# Fitting an antibody to a diguanylate cyclase and metal dependent phosphohydrolase

How can an antibody grip a surface where lysines and arginines lie among acidic side chains and nonpolar patches? Each charge it covers needs a replacement for the water lost, and each nonpolar patch needs a partner of suitable shape. That is the problem posed by this site on a diguanylate cyclase and metal dependent phosphohydrolase from Bacillota, possibly a single domain of the protein.

Target sequence: MLLVNLYNVAKCVLAHHEKYDGTGHPLGLKGKEIPVIARIINVADSYDVMTHDRVYKKAIKKDDAIRELKRCSGSQFDPDIVEHFIKHIK

Starting antibody Fv: VH: QVQLQESGGDLVKPGGSLRLSCAASGFTFSSYNMNWVRQAPGKGLEWLSSIYAKLESTNYADSVKGRFTISRDNAKNSLYLQMNSLRAEDTAVYYCAREIIGGIFSSYFDYWGQGTLVTVSS VL: QSALTQPPSASGSPGQSVTISCTGTSSDVGYLDDVSWYQQHPGKAPKLMIYEVSKRPSGVPDRFSGSKSGNTASLTVSGLQAEDEADYFCSSSIFAYPQVFGGGTKLTVL

Here is the predicted structure of the unmutated complex.
């Protein structure tokens, strides 16, 4: 969990559905307009969802989740953040 | 205007090799994930392989892994499929397709080429 | 592949509506959050008709509509016309594959 005050956490939560290519919501922010913490949460949350069981979905393997993060780099995710994230979880 | 044109389809014997090309125009080729999909005569569509625009990575269907190699040349706006150890069941029309990413496990192919026919027969 | 099941054929008369189903297995329904549909005329390349369940690309008539309920996505063609006679494929991402296609439905216009 990121160590930020409650106000900054709320702003990052609201922005973490923005996509790096500007096709997200609610504001359609693009690239570095998205707060860096929101860009990190976007990657980390997606990885967590893929690699942990949910009520109706099985977790996928770590290598498959990493491949999916790479496939969505430049579109949903900041490629630089994906690259650093992958190094830290391997 | 987005255009994709496959070439290189031919008649080859089992065990042979063939290299397919896909020429792209009308868009920033280097920004898009690209894919190969095939269709055997009278059959449905089968995804074969992807090559990603960012971060070096490729993906292959189990049916072709180890035999086919996807590659791209962004300077030439071209996508390639090197096919080795060809089998009769590889006989198909081969399409290249541009991928749009909607998110995790969310994508679609918005433009397709017209296809190139590969026939593998003795 | 059996991951996405479509009826092999469907038919209707001009002006009628026809619905084509696309059903995943029970464990695969969780991956059907995003479904696309492709039209293919004989000898031609597939054409994207519906993406993200219900959205139409520019140039696709609004008589083509998509929906999803539970484990089943549907393509509805209303105001059926002769040129709608084609094969229709649903598609979705399943596991590590970026796209898996249904077996296709041949739509005949009577």

All structures and binding effects here are computed predictions that experiments would have to confirm. Numbering is sequential along each chain, and residues marked heavy or light belong to the antibody.

## Heavy F105G

Problem: Heavy Phe105, in CDR-H3, packs against target Met50, Ile60 and Glu68, and its backbone hydrogen-bonds to Glu68. What happens with glycine?

Solution: The candidate is superior by the score and becomes the best design so far. The backbone bond survives, and light Phe95 now meets target Met50 and Glu68. Removing one ring apparently makes room for another.

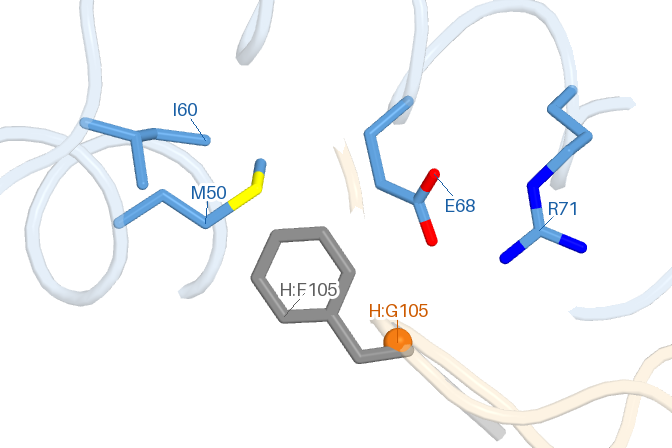
Heavy F105G beside target Met50, Ile60, Glu68 and Arg71, with the old side chain gray, the new one orange and the target blue. Each close-up shows one of several predicted models, with close polar atoms joined by dashes; the description keeps to bonds found in a majority of the models.

## Heavy Y52R/I101V

Problem: Heavy Tyr52, in CDR-H2, lies against target Arg67, Lys70 and Arg71; heavy Ile101, in CDR-H3, touches target Arg71, Cys72 and Ser75. How do arginine and valine compare?

Solution: By the score they are far inferior, and no reliable binding arrangement emerges. Arginine among three positive residues may be repelled, though this pair cannot separate the causes.

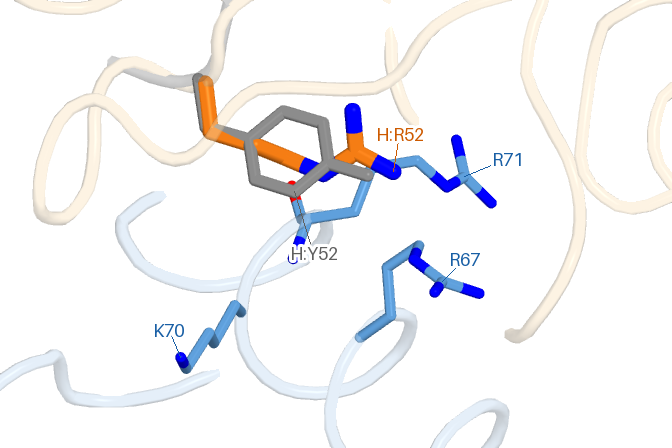
Heavy Y52R, overlaid on the earlier pose, with target Arg67, Lys70 and Arg71.

## Heavy Y52L/I104R

Problem: Heavy Tyr52 covers that basic cluster, while heavy Ile104 contacts target Ser46, Met50, Glu68, Cys72 and Phe77 and bonds through its backbone to target Gln76. What of leucine and arginine, respectively?

Solution: The score rates this candidate far inferior, and its placement is uncertain. Losing the ring or burying a charge in a largely nonpolar pocket could each be responsible.

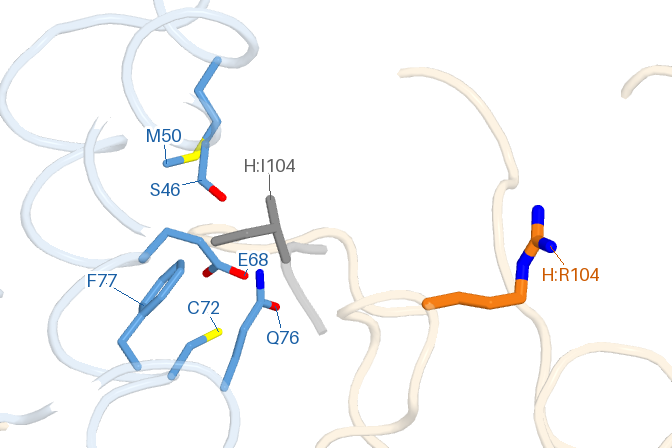
Heavy I104R, overlaid on the earlier pose, with target Ser46, Met50, Glu68 and Phe77.

## Heavy G103N

Problem: Heavy Gly103, in CDR-H3, grazes target Lys19, Glu68, Arg71, Cys72 and Gln76. What does asparagine do here?

Solution: It is far inferior by the score, with no dependable model of the complex. The loop probably needs glycine's small size or backbone freedom.

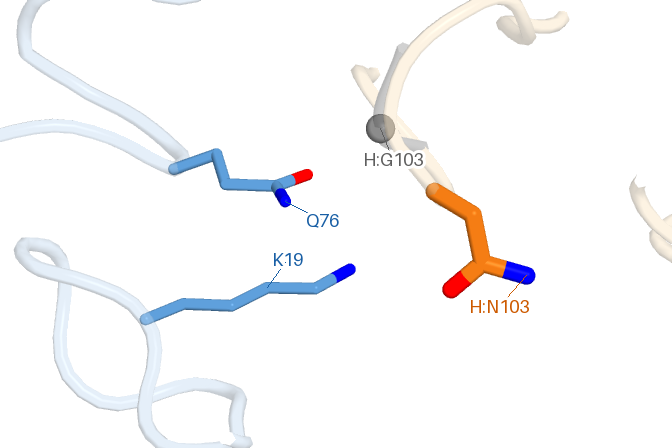
Heavy G103N with target Lys19 and Gln76.

## Heavy Y52Q

Problem: How does glutamine fare in place of heavy Tyr52, against target Arg67, Lys70 and Arg71?

Solution: This single substitution is far inferior by the score and leaves the docking unresolved. A broad aromatic face likely suits these long cationic side chains in a way an amide cannot.

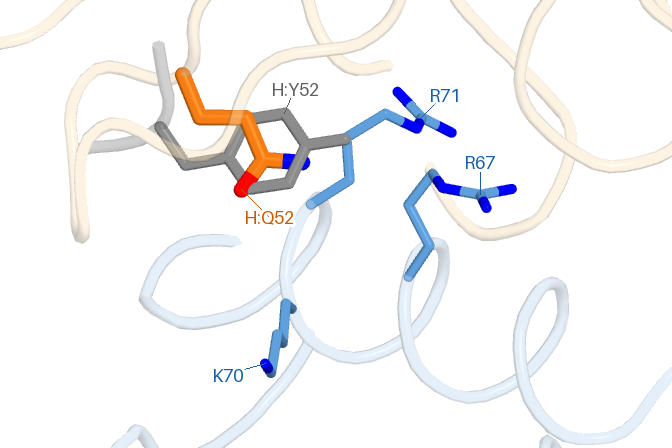
Heavy Y52Q with target Arg67, Lys70 and Arg71.

## Heavy G102S with light F95L

Problem: The backbone of heavy Gly102 hydrogen-bonds to target Lys19, and light Phe95, in CDR-L3, rests on target Met50, Ile60 and Glu68. What follows from serine and leucine?

Solution: The pair is far inferior by the score, and no convincing complex forms. Leucine may underfill the ring's space, but serine's share is unknown.

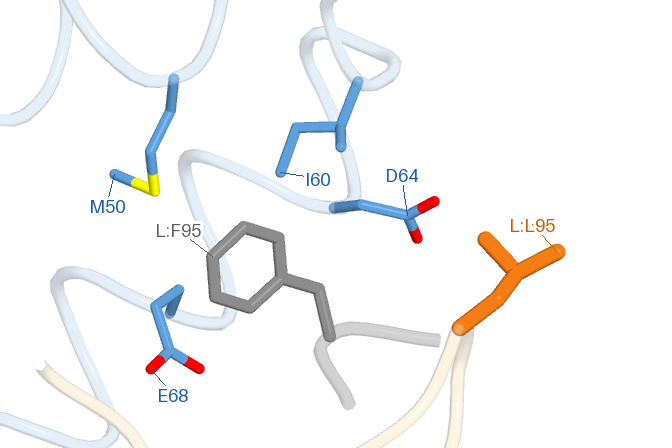
Light F95L, overlaid on the earlier pose, with target Met50, Ile60, Asp64 and Glu68.

## Heavy G102R with light A96L

Problem: Heavy Gly102 holds target Lys19 through its backbone, and light Ala96 only brushes target Asp64. How do arginine and leucine perform?

Solution: Superior by the score, both substitutions are carried forward. Heavy Arg102 keeps the backbone bond, despite bringing positive charge near target Lys19, and light Leu96 packs against target Asp64. Heavy Ser57 gains contact with target Lys70, while light Asp33 loses its salt bridge to target Lys57. Added packing may outweigh the costs, but neither substitution can be credited alone.

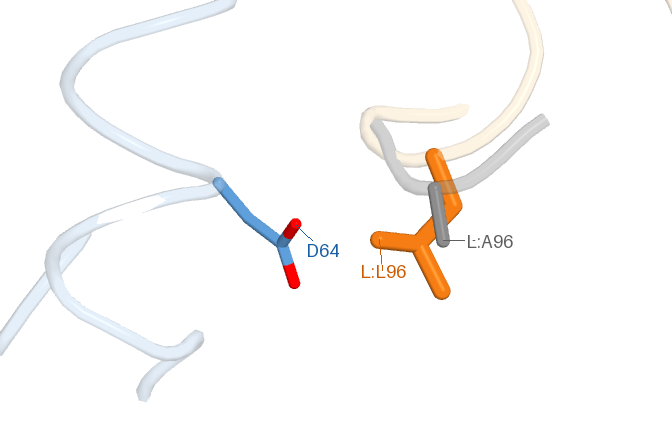
Light A96L with target Asp64.

## Heavy Y52H

Problem: What if histidine replaces heavy Tyr52 against target Arg67, Lys70 and Arg71?

Solution: The result is inferior by the score. Histidine keeps target Arg71 and hydrogen-bonds to the backbone of target Ser73, but gives up the other two basic residues. Heavy Lys54 and Leu55 also lose packing. The smaller ring seems unable to span the cluster.

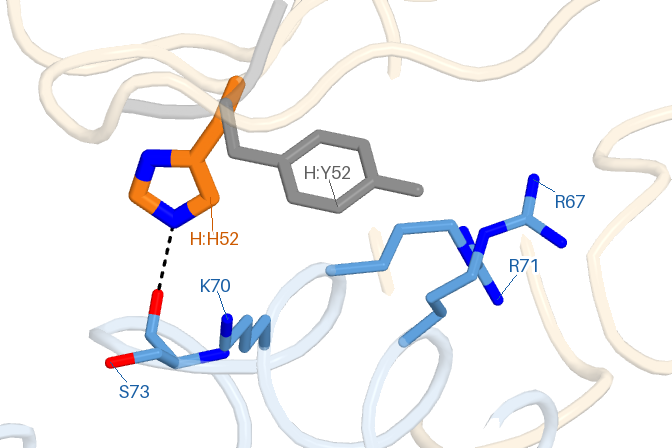
Heavy Y52H with target Arg67, Lys70, Arg71 and Ser73.

## Heavy L55D with light Y31M

Problem: Heavy Leu55, in CDR-H2, contacts target Lys70, Ser73, Val82 and Glu83; light Tyr31, in CDR-L1, skims target Tyr56. How do aspartate and methionine fare?

Solution: They yield a candidate far inferior by the score, without a trustworthy placement. Aspartate plausibly suits neither target Val82 nor Glu83, although methionine may contribute.

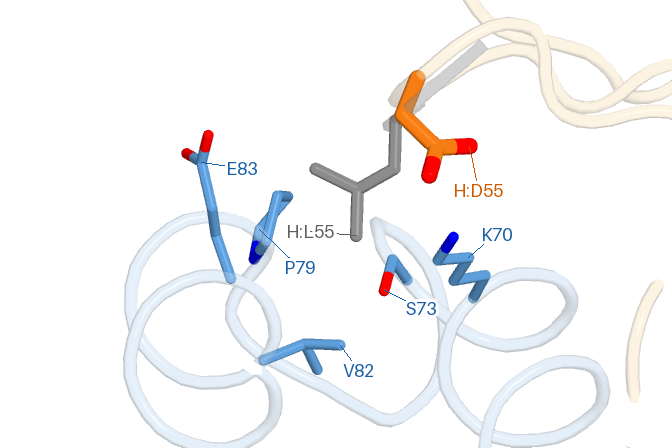
Heavy L55D, overlaid on the earlier pose, with target Lys70, Ser73, Val82 and Glu83.

## Heavy G105D

Problem: Heavy Gly105 offers only its backbone bond to target Glu68. What does aspartate bring?

Solution: By the score, it is far inferior. It retains that bond and forms a salt bridge with target Lys57, but sits close to the negative Glu68. Repulsion and crowding probably outweigh the new pairing.

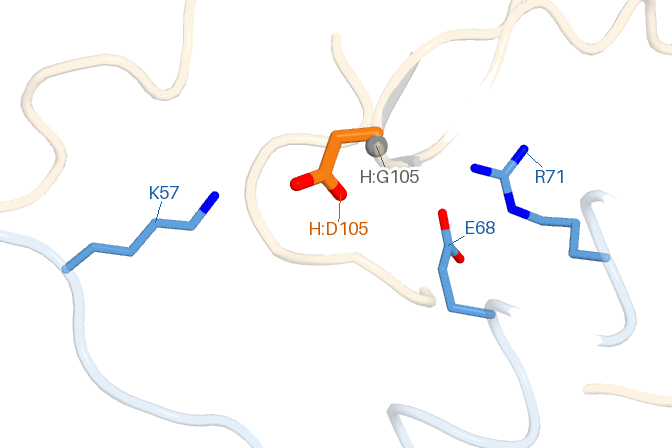
Heavy G105D with target Lys57, Glu68 and Arg71.

## Heavy I101V

Problem: Heavy Ile101 touches target Arg71, Cys72 and Ser75. What does valine do on its own?

Solution: It proves superior by the score and joins the best design so far. Valine keeps target Cys72 and Ser75 but no longer packs against Arg71; the contacts do not explain the gain. The result points to Y52R as the likely liability in heavy Y52R/I101V.

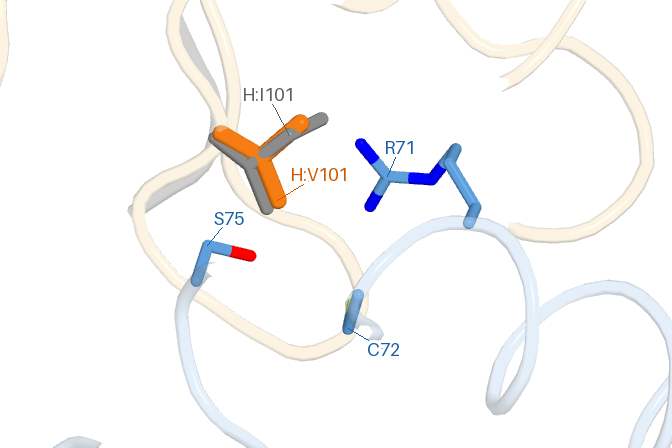
Heavy I101V with target Arg71, Cys72 and Ser75.

## Heavy K54Y

Problem: Heavy Lys54, in CDR-H2, lies on target Ser73 and Pro79. How does tyrosine compare?

Solution: The two are about level by the score, so lysine stays. Tyrosine keeps both contacts and adds target Gly74, while heavy Leu55 loses target Ser73 and light Phe95 loses target Lys57. These changes may cancel.

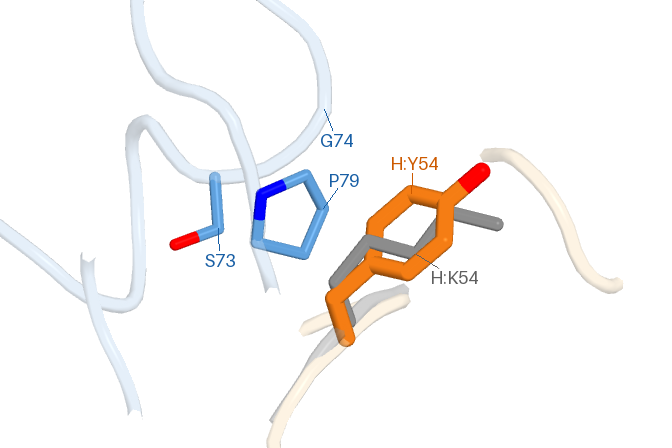
Heavy K54Y with target Ser73, Gly74 and Pro79.

## Light V29P

Problem: Light Val29, in CDR-L1, has no persistent target contact. What is the effect of proline?

Solution: The score is essentially unchanged, and valine remains. Proline reaches target Tyr56, but light Phe95 leaves target Lys57, perhaps an even trade.

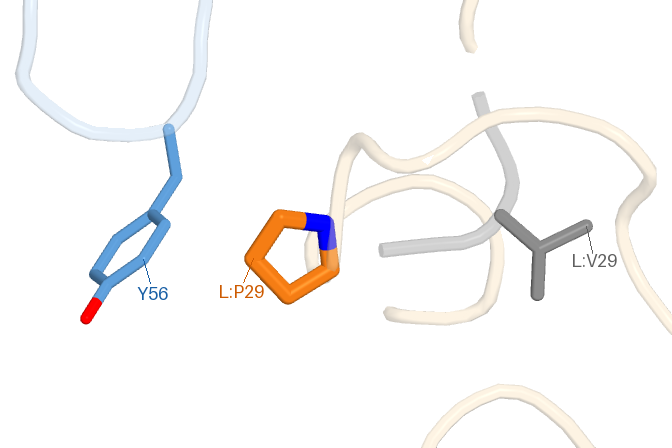
Light V29P with target Tyr56, the old binder overlaid on the new pose.

## Heavy I104L/S106E

Problem: Heavy Ile104 sits among target Ser46, Met50, Glu68 and Phe77, with a backbone bond to Gln76; heavy Ser106 grazes target Arg71. What do leucine and glutamate do?

Solution: This candidate is far inferior by the score. Leucine keeps those contacts except target Glu68, glutamate forms no salt bridge, and heavy Ser107 loses its hydrogen bond to target Arg71. Either substitution may disturb the loop's fit.

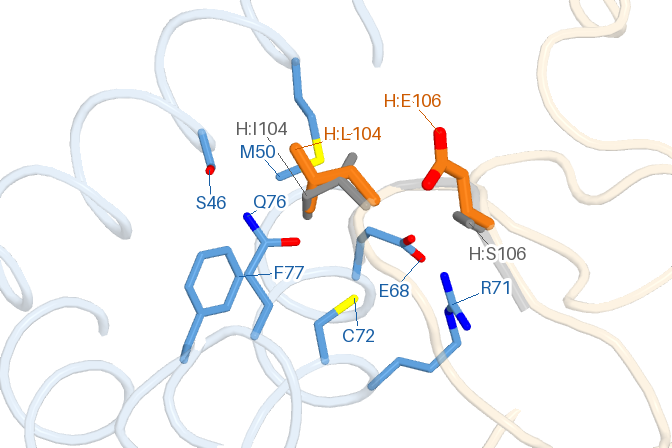
Heavy I104L/S106E with target Met50, Glu68, Arg71 and Phe77.

## Light S93F/Y97D

Problem: Neither light Ser93 nor light Tyr97, both in CDR-L3, consistently touches the target. What comes of phenylalanine and aspartate?

Solution: The score finds little difference, and neither is kept. The new ring meets target Glu68 and Arg71, aspartate finds no lasting partner, and light Phe95 loses target Lys57. The added packing may merely offset that loss.

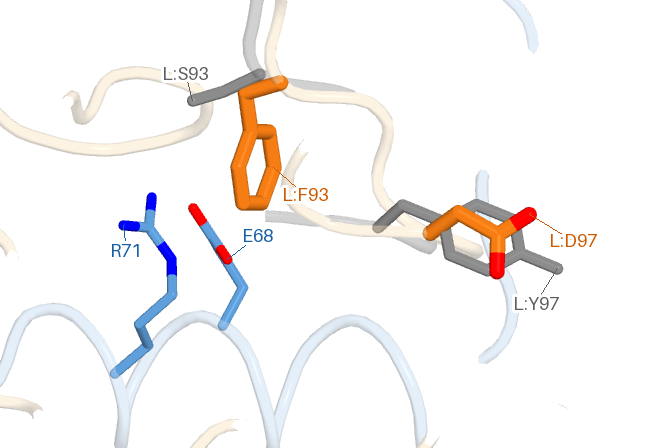
Light S93F/Y97D with target Glu68 and Arg71.

## The final design

The best design overall carries heavy I101V/G102R/F105G and light A96L. It is far superior to the start by the score, and its predicted interface is moderately confident.

Final sequence: VH: QVQLQESGGDLVKPGGSLRLSCAASGFTFSSYNMNWVRQAPGKGLEWLSSIYAKLESTNYADSVKGRFTISRDNAKNSLYLQMNSLRAEDTAVYYCAREIVRGIGSSYFDYWGQGTLVTVSS VL: QSALTQPPSASGSPGQSVTISCTGTSSDVGYLDDVSWYQQHPGKAPKLMIYEVSKRPSGVPDRFSGSKSGNTASLTVSGLQAEDEADYFCSSSIFLYPQVFGGGTKLTVL

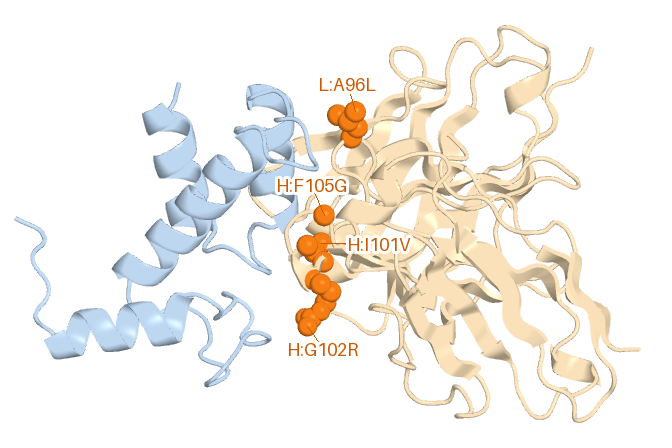
The final complex, with the target pale blue, the antibody pale orange and side chains that differ from the start as orange spheres.

## What does this target want?

The predictions favor tyrosine at heavy 52, spanning target Arg67, Lys70 and Arg71. Heavy Asn33, Glu99 and Ser107 surround Arg71 with polar partners, though these positions are not varied.

In CDR-H3, they favor valine at heavy 101 and glycines at heavy 103 and 105, whose backbones bond to target Arg71 and Glu68. Nonpolar side chains appear suited to heavy 104, against target Met50 and Phe77; light 95, against target Met50 and Ile60; and heavy 55, beside target Val82. Their isoleucine, phenylalanine and leucine are changed only in pairs with other positions, so that evidence is less direct. Heavy Arg102, which hydrogen-bonds to target Thr23 in the final model, and light Leu96 are supported together.

The predictions argue against shrinking or removing the ring at heavy 52, adding bulk at heavy 103 or 105, and probably placing charge against nonpolar patches or acid beside target Glu68. Extra contacts from heavy 54, light 29 or light 93 bring no clear computed benefit.